# Side-chain substitutions in a nanobody against a peptidase M15A domain protein

The target is a peptidase M15A C-terminal domain-containing protein, and the sequence used here may be a single domain of it.

Target sequence: MKYFSTFEFDSPDSPGSGMKMDLGFLKMLDKAREVADIPFVITSGYRTPQYNDRVGGVDGSAHTRGFAADIACRDSVSRYNIIKSLQVAGFTRIGIASTFIHVDNDPDKPQEVIWVY

Starting nanobody (VHH) sequence: QWQLVESGGGLVQAGGSLRLSCTASGFTVSSYAVGWYRQTAGNEREWVAFINSDDDIGYADSVKGRFTISRDNAKNTVYLQMNSLKPEDTAVYYCATKAPSEDDPGQTKTYWGQGTPVTVSS

Predicted structure:
């Protein structure tokens, strides 16, 4: 990866677990980061099933399979740029929160969706 | 405000030992996972070891059997005992933890120490 190290994606309860991220996902995220040309601060990446339950995540969350990341985002300009760049990189699943953007490439979930939390 | 401060790095001969310390302030070290990482020039930081709030411990294959992680809750400190040191262990060593966000519990912020350099001479 050009822009990320796997530790950025560690589940908080298991340092080193970022090695479980899907390589295809990471390649796409790396492309999005290059297009955006701003830092992506990863606020959630891989989640162990135990940690996912602890934070109220849904069963089958893309985070538990290494297909997802949440990117810090608190302002309108960055939000626009990040969303655009994720789409250019080929992502078709994007969730928008007030403080972050969720992205995943989980093939088992509905495609071509943007949702709000 | 959460802080981590590493100490104990230095110059040591191959085969020697060092004990690194990671002292936390602003949070209770036993309530969160703390990881040790190391970085050589021109390379990504690599994970070395962790201890978490359930007292689970893990080691990278390259250090297993030589390094031991431990925690002293009274001193709010995590230790990395490094034995049988090799020149390839030369790196800057960092400790880190991920704090849950107050706004969104499923989100985290990573806190890093400043790093402590370790040089292992042959």
């Amino acid at each position: 990866m050009k822009y990320f190290s796997t530790f950025e994606f560690d589940s908080p309860d298991s340092p080193g677990s970022g090695m479980k991220m899907d390589l295809g996902f990471l390649k796409m995220l790396d492309k999005a980061r290059e297009v955006a040309d701003i830092p992506f601060v990863i606020t959630s990446g891989y989640r162990t099933p135990q940690y996912n339950d602890r934070v109220g995540g849904v069963d089958g969350s893309a985070h538990t399979r290494g297909f997802a990341a949440d990117i810090a985002c608190r302002d309108s300009v960055s939000r626009y740029n990040i969303i655009k760049s994720l789409q250019v990189a080929g992502f078709t699943r994007i969730g928008i929160a007030s403080t972050f953007i969720h992205v995943d490439n989980d093939p088992d979930k509905p495609q071509e969706v943007i949702w709000v939390y | 405000q959460w802080q981590l401060v590493e100490s104990g790095g230095g110059l040591v001969q191959a085969g020697g030992s060092l004990r690194l310390s990671c002292t936390a302030s602003g949070f209770t070290v036993s309530s969160y996972a703390v990881g040790w990482y190391r970085q050589t020039a021109g390379n990504e930081r690599e994970w070395v070891a962790f201890i978490n709030s359930d007292d689970d411990i893990g080691y990278a294959d390259s250090v297993k059997g030589r390094f031991t992680i431990s925690r002293d809750n009274a001193k709010n400190t995590v230790y990395l005992q490094m034995n049988s040191l090799k020149p390839e262990d030369t790196a800057v060593y960092y400790c880190a933890t991920k704090a849950p966000s107050e706004d969104d519990p499923g989100q985290t912020k990573t806190y890093w120490g400043q790093g402590t350099p370790v040089t292992v001479s042959s």

Numbering runs sequentially along each chain and follows no antibody scheme. All structures and outcomes described here are computed predictions, not experimental measurements.

The site consists largely of loops. The nanobody's framework meets target Phe7, in a helix, while framework and CDR residues together cover the target loop from Asp10 to Gly16. CDR3 also reaches target Thr43, Asp70, Arg74, Thr99 and Phe100. Each variant is built on and compared with the template, meaning the best design so far.

## Variant 1: Phe50Val

Binder Phe50, in CDR2, rests against target Pro15. With valine in its place, the variant comes out far behind in the prediction, and the template stays. No reliable binding arrangement emerges. Aromatic faces stack well on proline rings, and valine is probably too short to supply that surface.

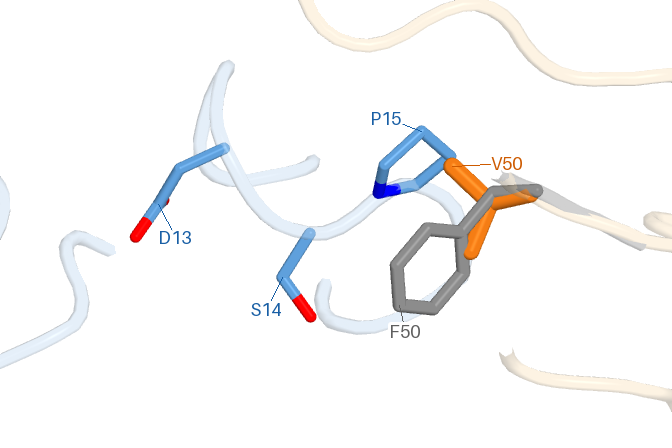
Phe50Val laid onto the template's pose near target Asp13, Ser14 and Pro15, with the old side chain gray, the new one orange and target residues blue. The close-ups each come from a single predicted structure, whose polar contacts are dashed; the description keeps to bonds found in a majority of the models.

## Variant 2: Asp103Trp

Tryptophan replaces binder Asp103, a CDR3 residue that forms a salt bridge with target Arg74. The prediction is essentially unchanged, so aspartate stays. The indole finds no lasting partner on the target. Losing the salt bridge without a clear penalty suggests that it contributes little, as is common for ion pairs exposed to water.

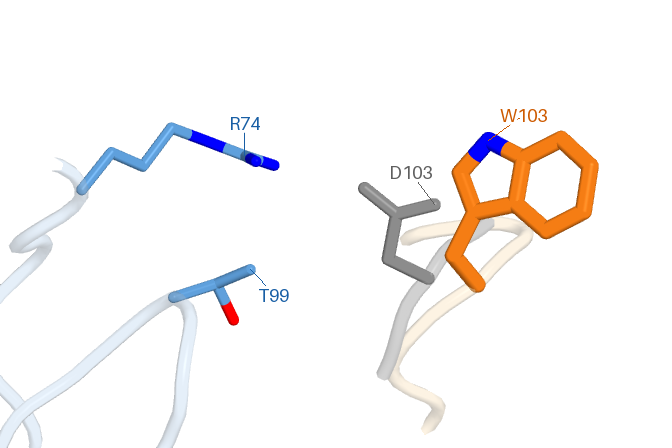
Asp103Trp with target Arg74 and Thr99.

## Variant 3: Lys98Trp

Binder Lys98, in CDR3, lies against target Asp10 and Pro12. The tryptophan variant is expected to be a much weaker binder and is set aside. Its placement on the target is uncertain. A rigid indole may not fit where the flexible lysine does, and it removes a positive charge beside the target's aspartate.

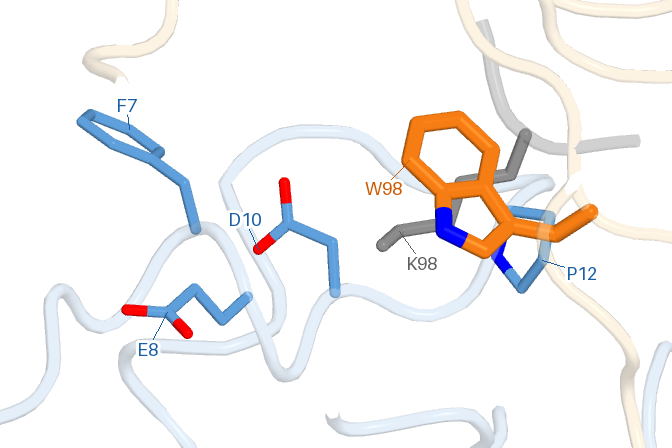
Lys98Trp with target Phe7, Glu8, Asp10 and Pro12.

## Variant 4: Thr108Tyr

Binder Thr108, in CDR3, touches target Pro12 and hydrogen-bonds to the backbone of target Thr43, partly through its own backbone. Tyrosine here comes out ahead in the prediction, and Thr108Tyr enters the template.

The backbone pairing survives, while the tyrosine lies against target Pro12, Thr43 and Ser44 and bonds to the backbone of target Glu8. Binder Lys98 also gains a hydrogen bond to the backbone of target Phe7. The ring plausibly fills space between two target loops that threonine leaves open.

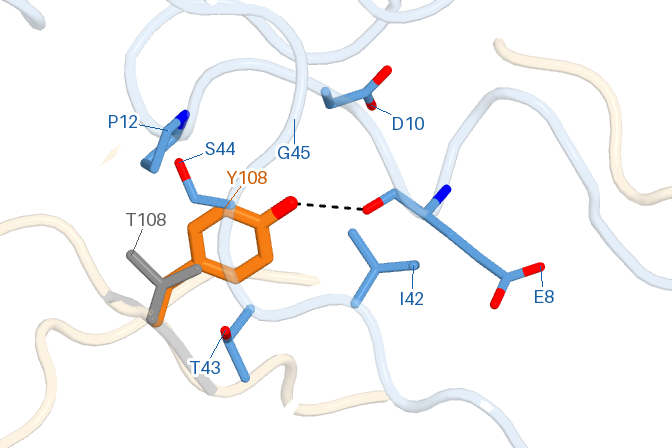
Thr108Tyr with target Glu8, Pro12, Thr43 and Ser44.

## Variant 5: Gly106Asp

Binder Gly106, in CDR3, makes a backbone hydrogen bond to target Ser44. Substituting aspartate puts the variant far behind in the prediction, and glycine is kept. There is no dependable complex from which to read a cause. One possibility is that a charge held so close to the backbone sheds water without finding a well-placed partner.

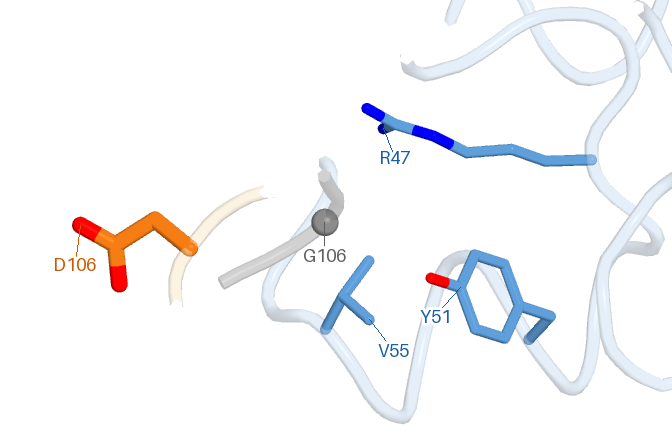
Gly106Asp laid onto the template's pose, with target Arg47, Tyr51 and Val55.

## Variant 6: Gln107Leu

Binder Gln107, in CDR3, hydrogen-bonds to target Thr43 and Asp70 and sits against both, as well as target Phe100. Leucine is expected to give a much weaker binder and is not adopted.

The nanobody shifts, leaving leucine touching only target Thr43. Binder Lys98 loses its contacts with target Phe7 and Asp10, and binder Asp104 loses its bond to target Thr99. The glutamine amide appears to hold CDR3 in register, which a hydrocarbon of similar size cannot do.

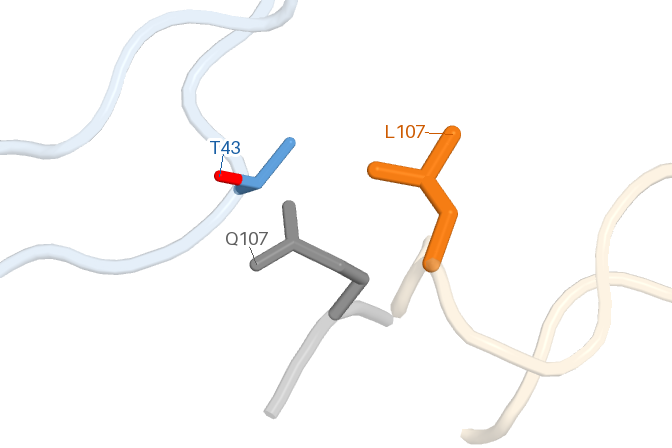
Gln107Leu beside target Thr43, with the old binder laid onto the new pose.

## Variant 7: Phe50Gln

Glutamine replaces the binder's Phe50 ring over target Pro15. This variant falls far behind in the prediction, so phenylalanine remains. The nanobody has no well-defined position on the target. Glutamine reaches farther than valine, but its polar, flexible end is probably a poor cover for proline.

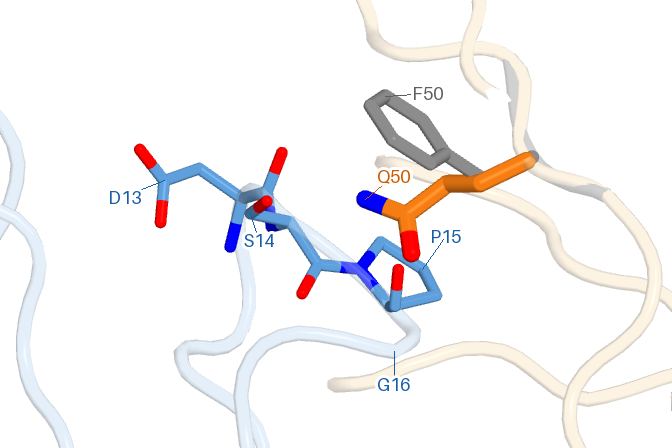
Phe50Gln laid onto the template's pose, with target Asp13 through Gly16.

## Variant 8: Phe50Ile

The same binder residue, Phe50 against target Pro15, now becomes isoleucine. A much weaker binder is expected, and the template is unchanged. The modelled complex is too uncertain to assign contacts. Hydrophobicity alone seems insufficient here, perhaps because a branched chain cannot reproduce a flat ring.

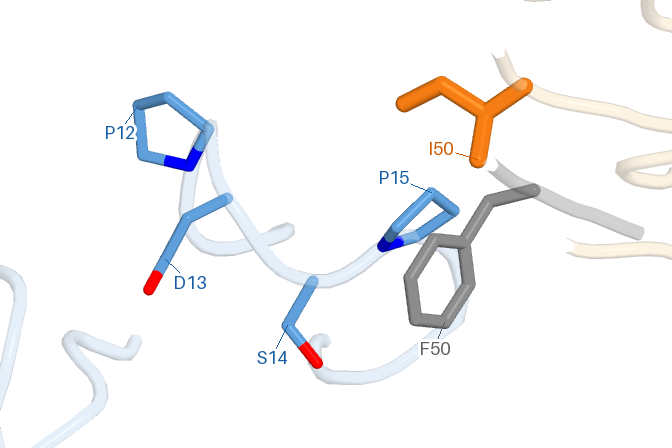
Phe50Ile with target Pro12 through Pro15.

## Variant 9: Lys98Asp

In the template, binder Lys98 bonds to the backbone of target Phe7 and touches target Asp10 and Pro12. Reversing its charge with aspartate leaves the variant far behind in the prediction, and lysine stays. No trustworthy arrangement results. Aspartate's side chain cannot donate that hydrogen bond and may be repelled by target Glu8 and Asp10.

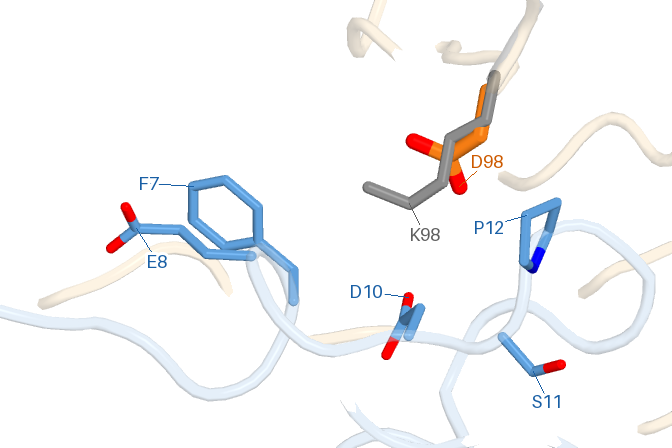
Lys98Asp laid onto the template's pose, with target Phe7, Glu8, Asp10 and Pro12.

## Variant 10: Tyr108Leu

Leucine replaces binder Tyr108, which contacts target Pro12, Thr43 and Ser44 and bonds to the target backbone at Glu8 and Thr43. The variant is expected to be a far weaker binder and is dropped. Its contacts cannot be assigned reliably. Leucine has neither a flat ring nor the polar group that threonine and tyrosine share, and either absence could matter beside the target's backbone.

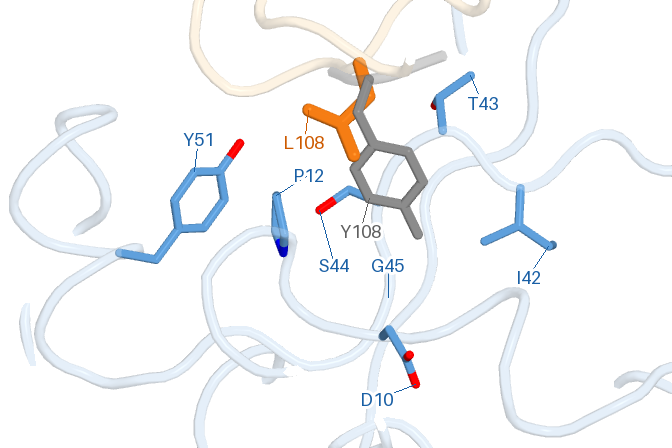
Tyr108Leu with target Pro12 and Ile42 through Gly45.

## Variant 11: Asn52His

Binder Asn52, in CDR2, hydrogen-bonds to the backbone of target Asp13. Histidine comes out far behind in the prediction, so asparagine is retained. The variant finds no convincing fit. Although histidine can also form hydrogen bonds, its larger ring probably misplaces the donor or crowds the target loop.

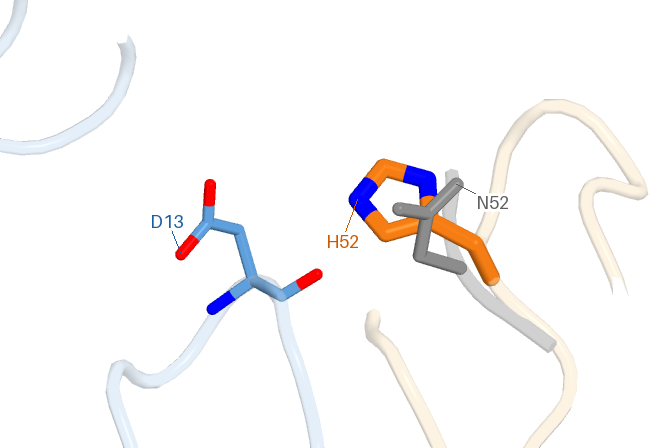
Asn52His with target Asp13.

## Variant 12: Gln107Tyr

Tyrosine takes the place of binder Gln107, which bonds to target Thr43 and Asp70 next to target Phe100. The expectation is a much weaker binder, and glutamine stays. How this variant would sit is unresolved. Together with the leucine result, this suggests that the position needs both the slim shape and the hydrogen-bonding pattern of an amide.

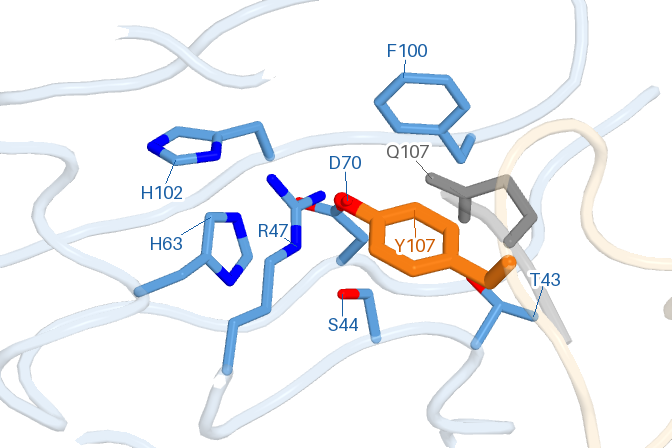
Gln107Tyr laid onto the template's pose, with target Thr43, His63, Asp70, Phe100 and His102.

## Variant 13: Asp104His

Binder Asp104, in CDR3, hydrogen-bonds to target Thr99. With histidine there, the nanobody is expected to be a stronger binder, and Asp104His joins Thr108Tyr in the template.

Histidine gives up that bond and leans on target Phe100, while binder Asp103 comes into contact with target Thr99. Contact between the rings may be worth more than the lost bond. Removing one of several adjacent acidic residues in CDR3 could also help.

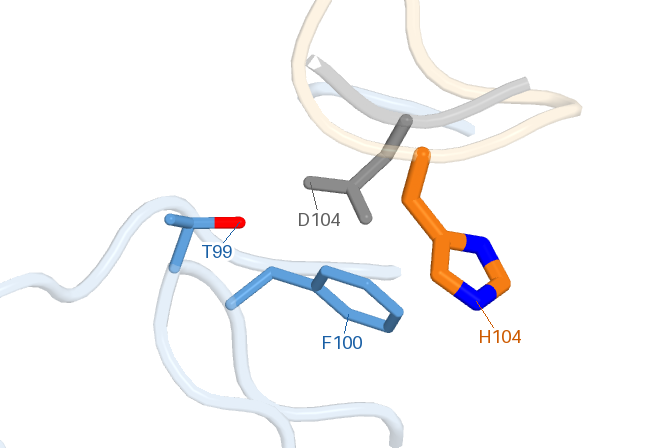
Asp104His with target Thr99 and Phe100.

## Variant 14: Tyr108His

In the current template, binder Tyr108 bonds to the target backbone at Glu8, Thr43 and Gly45 and touches target Pro12, Thr43 and Ser44. Histidine comes out ahead in the prediction and replaces tyrosine in the template.

It keeps the packing and the backbone pairing, and trades the bonds to target Glu8 and Gly45 for a further bond to the backbone of target Thr43. Binder Phe50 also gains contact with target Ser14. Histidine seems to combine a flat face like tyrosine's with short-range hydrogen bonding like threonine's.

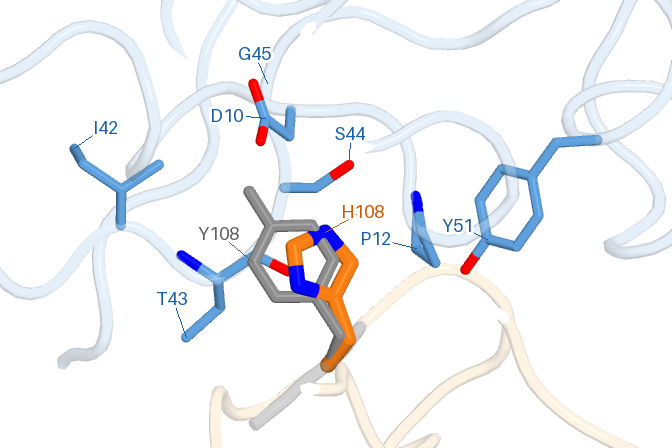
Tyr108His with target Pro12, Thr43, Ser44 and Gly45.

## Variant 15: Phe50Trp

Binder Phe50, now touching target Ser14 and Pro15, is enlarged to tryptophan. The variant lands far behind in the prediction and is not carried forward.

Tryptophan still meets target Pro15 and bonds to its backbone, but binder Trp47 loses its own bond to that backbone, and the contact with target Ser14 disappears. The larger ring may compete with its framework neighbour, so size appears to matter alongside aromatic character.

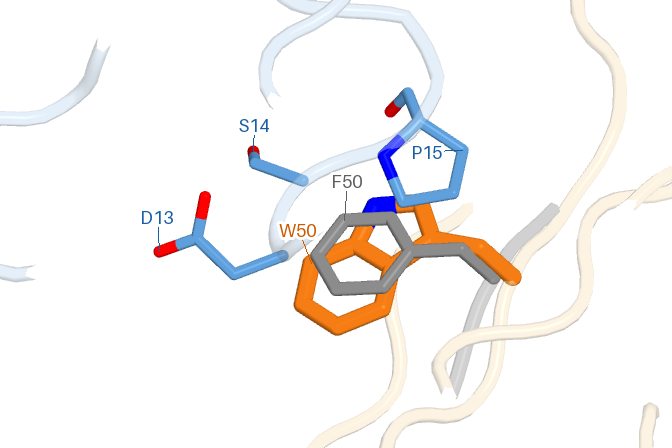
Phe50Trp with target Asp13, Ser14 and Pro15.

## Variant 16: Gly106Gln

Glutamine replaces binder Gly106, whose backbone bonds to target Ser44. Variant and template come out about level in the prediction, and glycine stays.

Glutamine reaches target Arg47 and Val55 and bonds to the target backbone at Val55 and Gly56. These gains may be offset by losing the original bond and by immobilizing a long side chain. There is evidently room here, so aspartate's penalty probably reflects its charge or geometry more than its bulk.

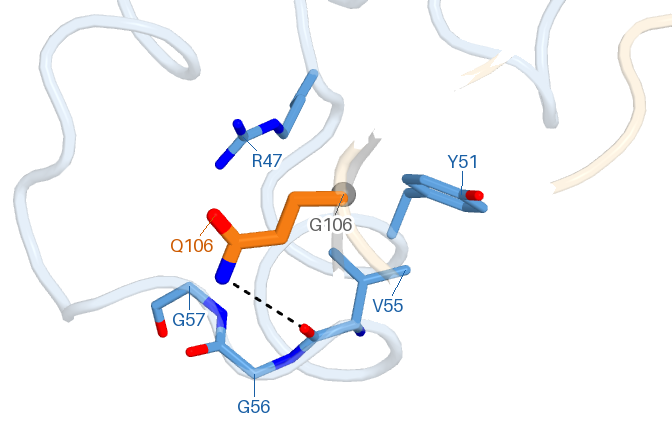
Gly106Gln with target Arg47, Tyr51, Val55 and Gly56.

## Variant 17: Asp103Thr

Binder Asp103 pairs with target Arg74 and touches target Thr99. Changing it to threonine makes no appreciable difference to the prediction, so the template stands. Threonine loses the salt bridge and only grazes target Thr99. As with tryptophan, the result suggests that this position carries little of the interface.

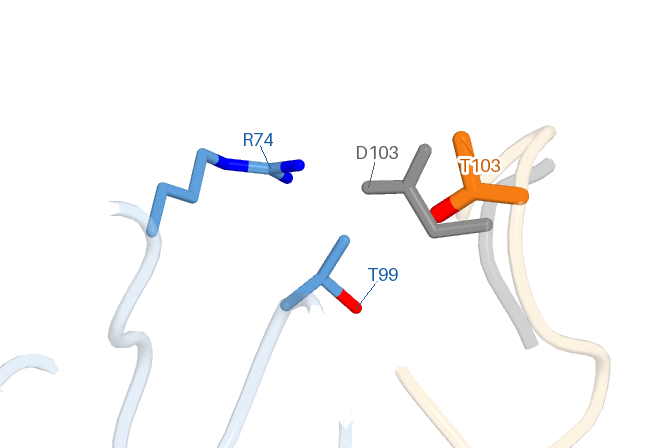
Asp103Thr with target Arg74 and Thr99.

## Final design: Asp104His/Thr108His

The best design is variant 14, which carries Asp104His/Thr108His and comes out far ahead of the starting nanobody in the prediction. Its interface is modelled with confidence and also includes a salt bridge from binder Asp54 to target Arg54.

Final sequence: QWQLVESGGGLVQAGGSLRLSCTASGFTVSSYAVGWYRQTAGNEREWVAFINSDDDIGYADSVKGRFTISRDNAKNTVYLQMNSLKPEDTAVYYCATKAPSEDHPGQHKTYWGQGTPVTVSS

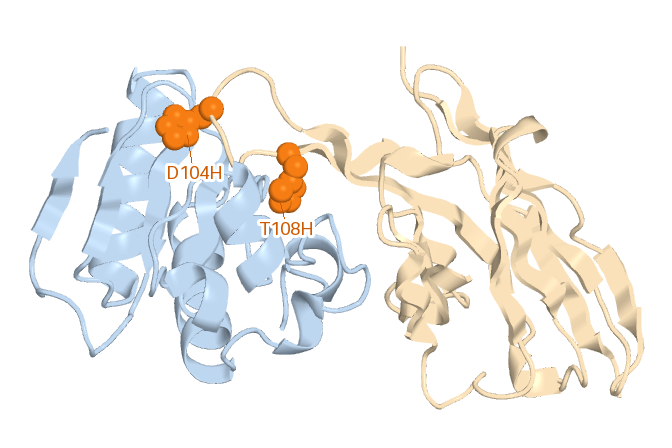
The whole final complex, with the target pale blue, the binder pale orange and the Asp104His/Thr108His side chains as orange spheres.

## What this target wants from a binder

Along the target stretch from Phe7 to Pro15, the predictions favor closely matched side chains: binder Phe50 on the proline, Asn52 bonding to the backbone, and a slender, positive Lys98 beside target Asp10. Binder framework residues Tyr37, Arg45, Trp47 and Trp112 also line this stretch, though no variant tests them.

Around target Thr43 and Phe100, the predictions favor the glutamine amide at binder position 107 and compact polar rings at 104 and 108. At 108, histidine leads tyrosine, which leads threonine. Binder position 103 tolerates losing its salt bridge, and 106 accepts glutamine without benefit, so additional contacts do not guarantee a better design.

The binder substitutions to avoid, according to the predictions, are aliphatic, polar or larger replacements for Phe50, histidine at 52, aspartate at 98 or 106, bulky aromatics at 98 or 107, and leucine at 107 or 108. The favored design preserves the hydrogen bonds to the target's backbone and adds small rings against its nearby surfaces.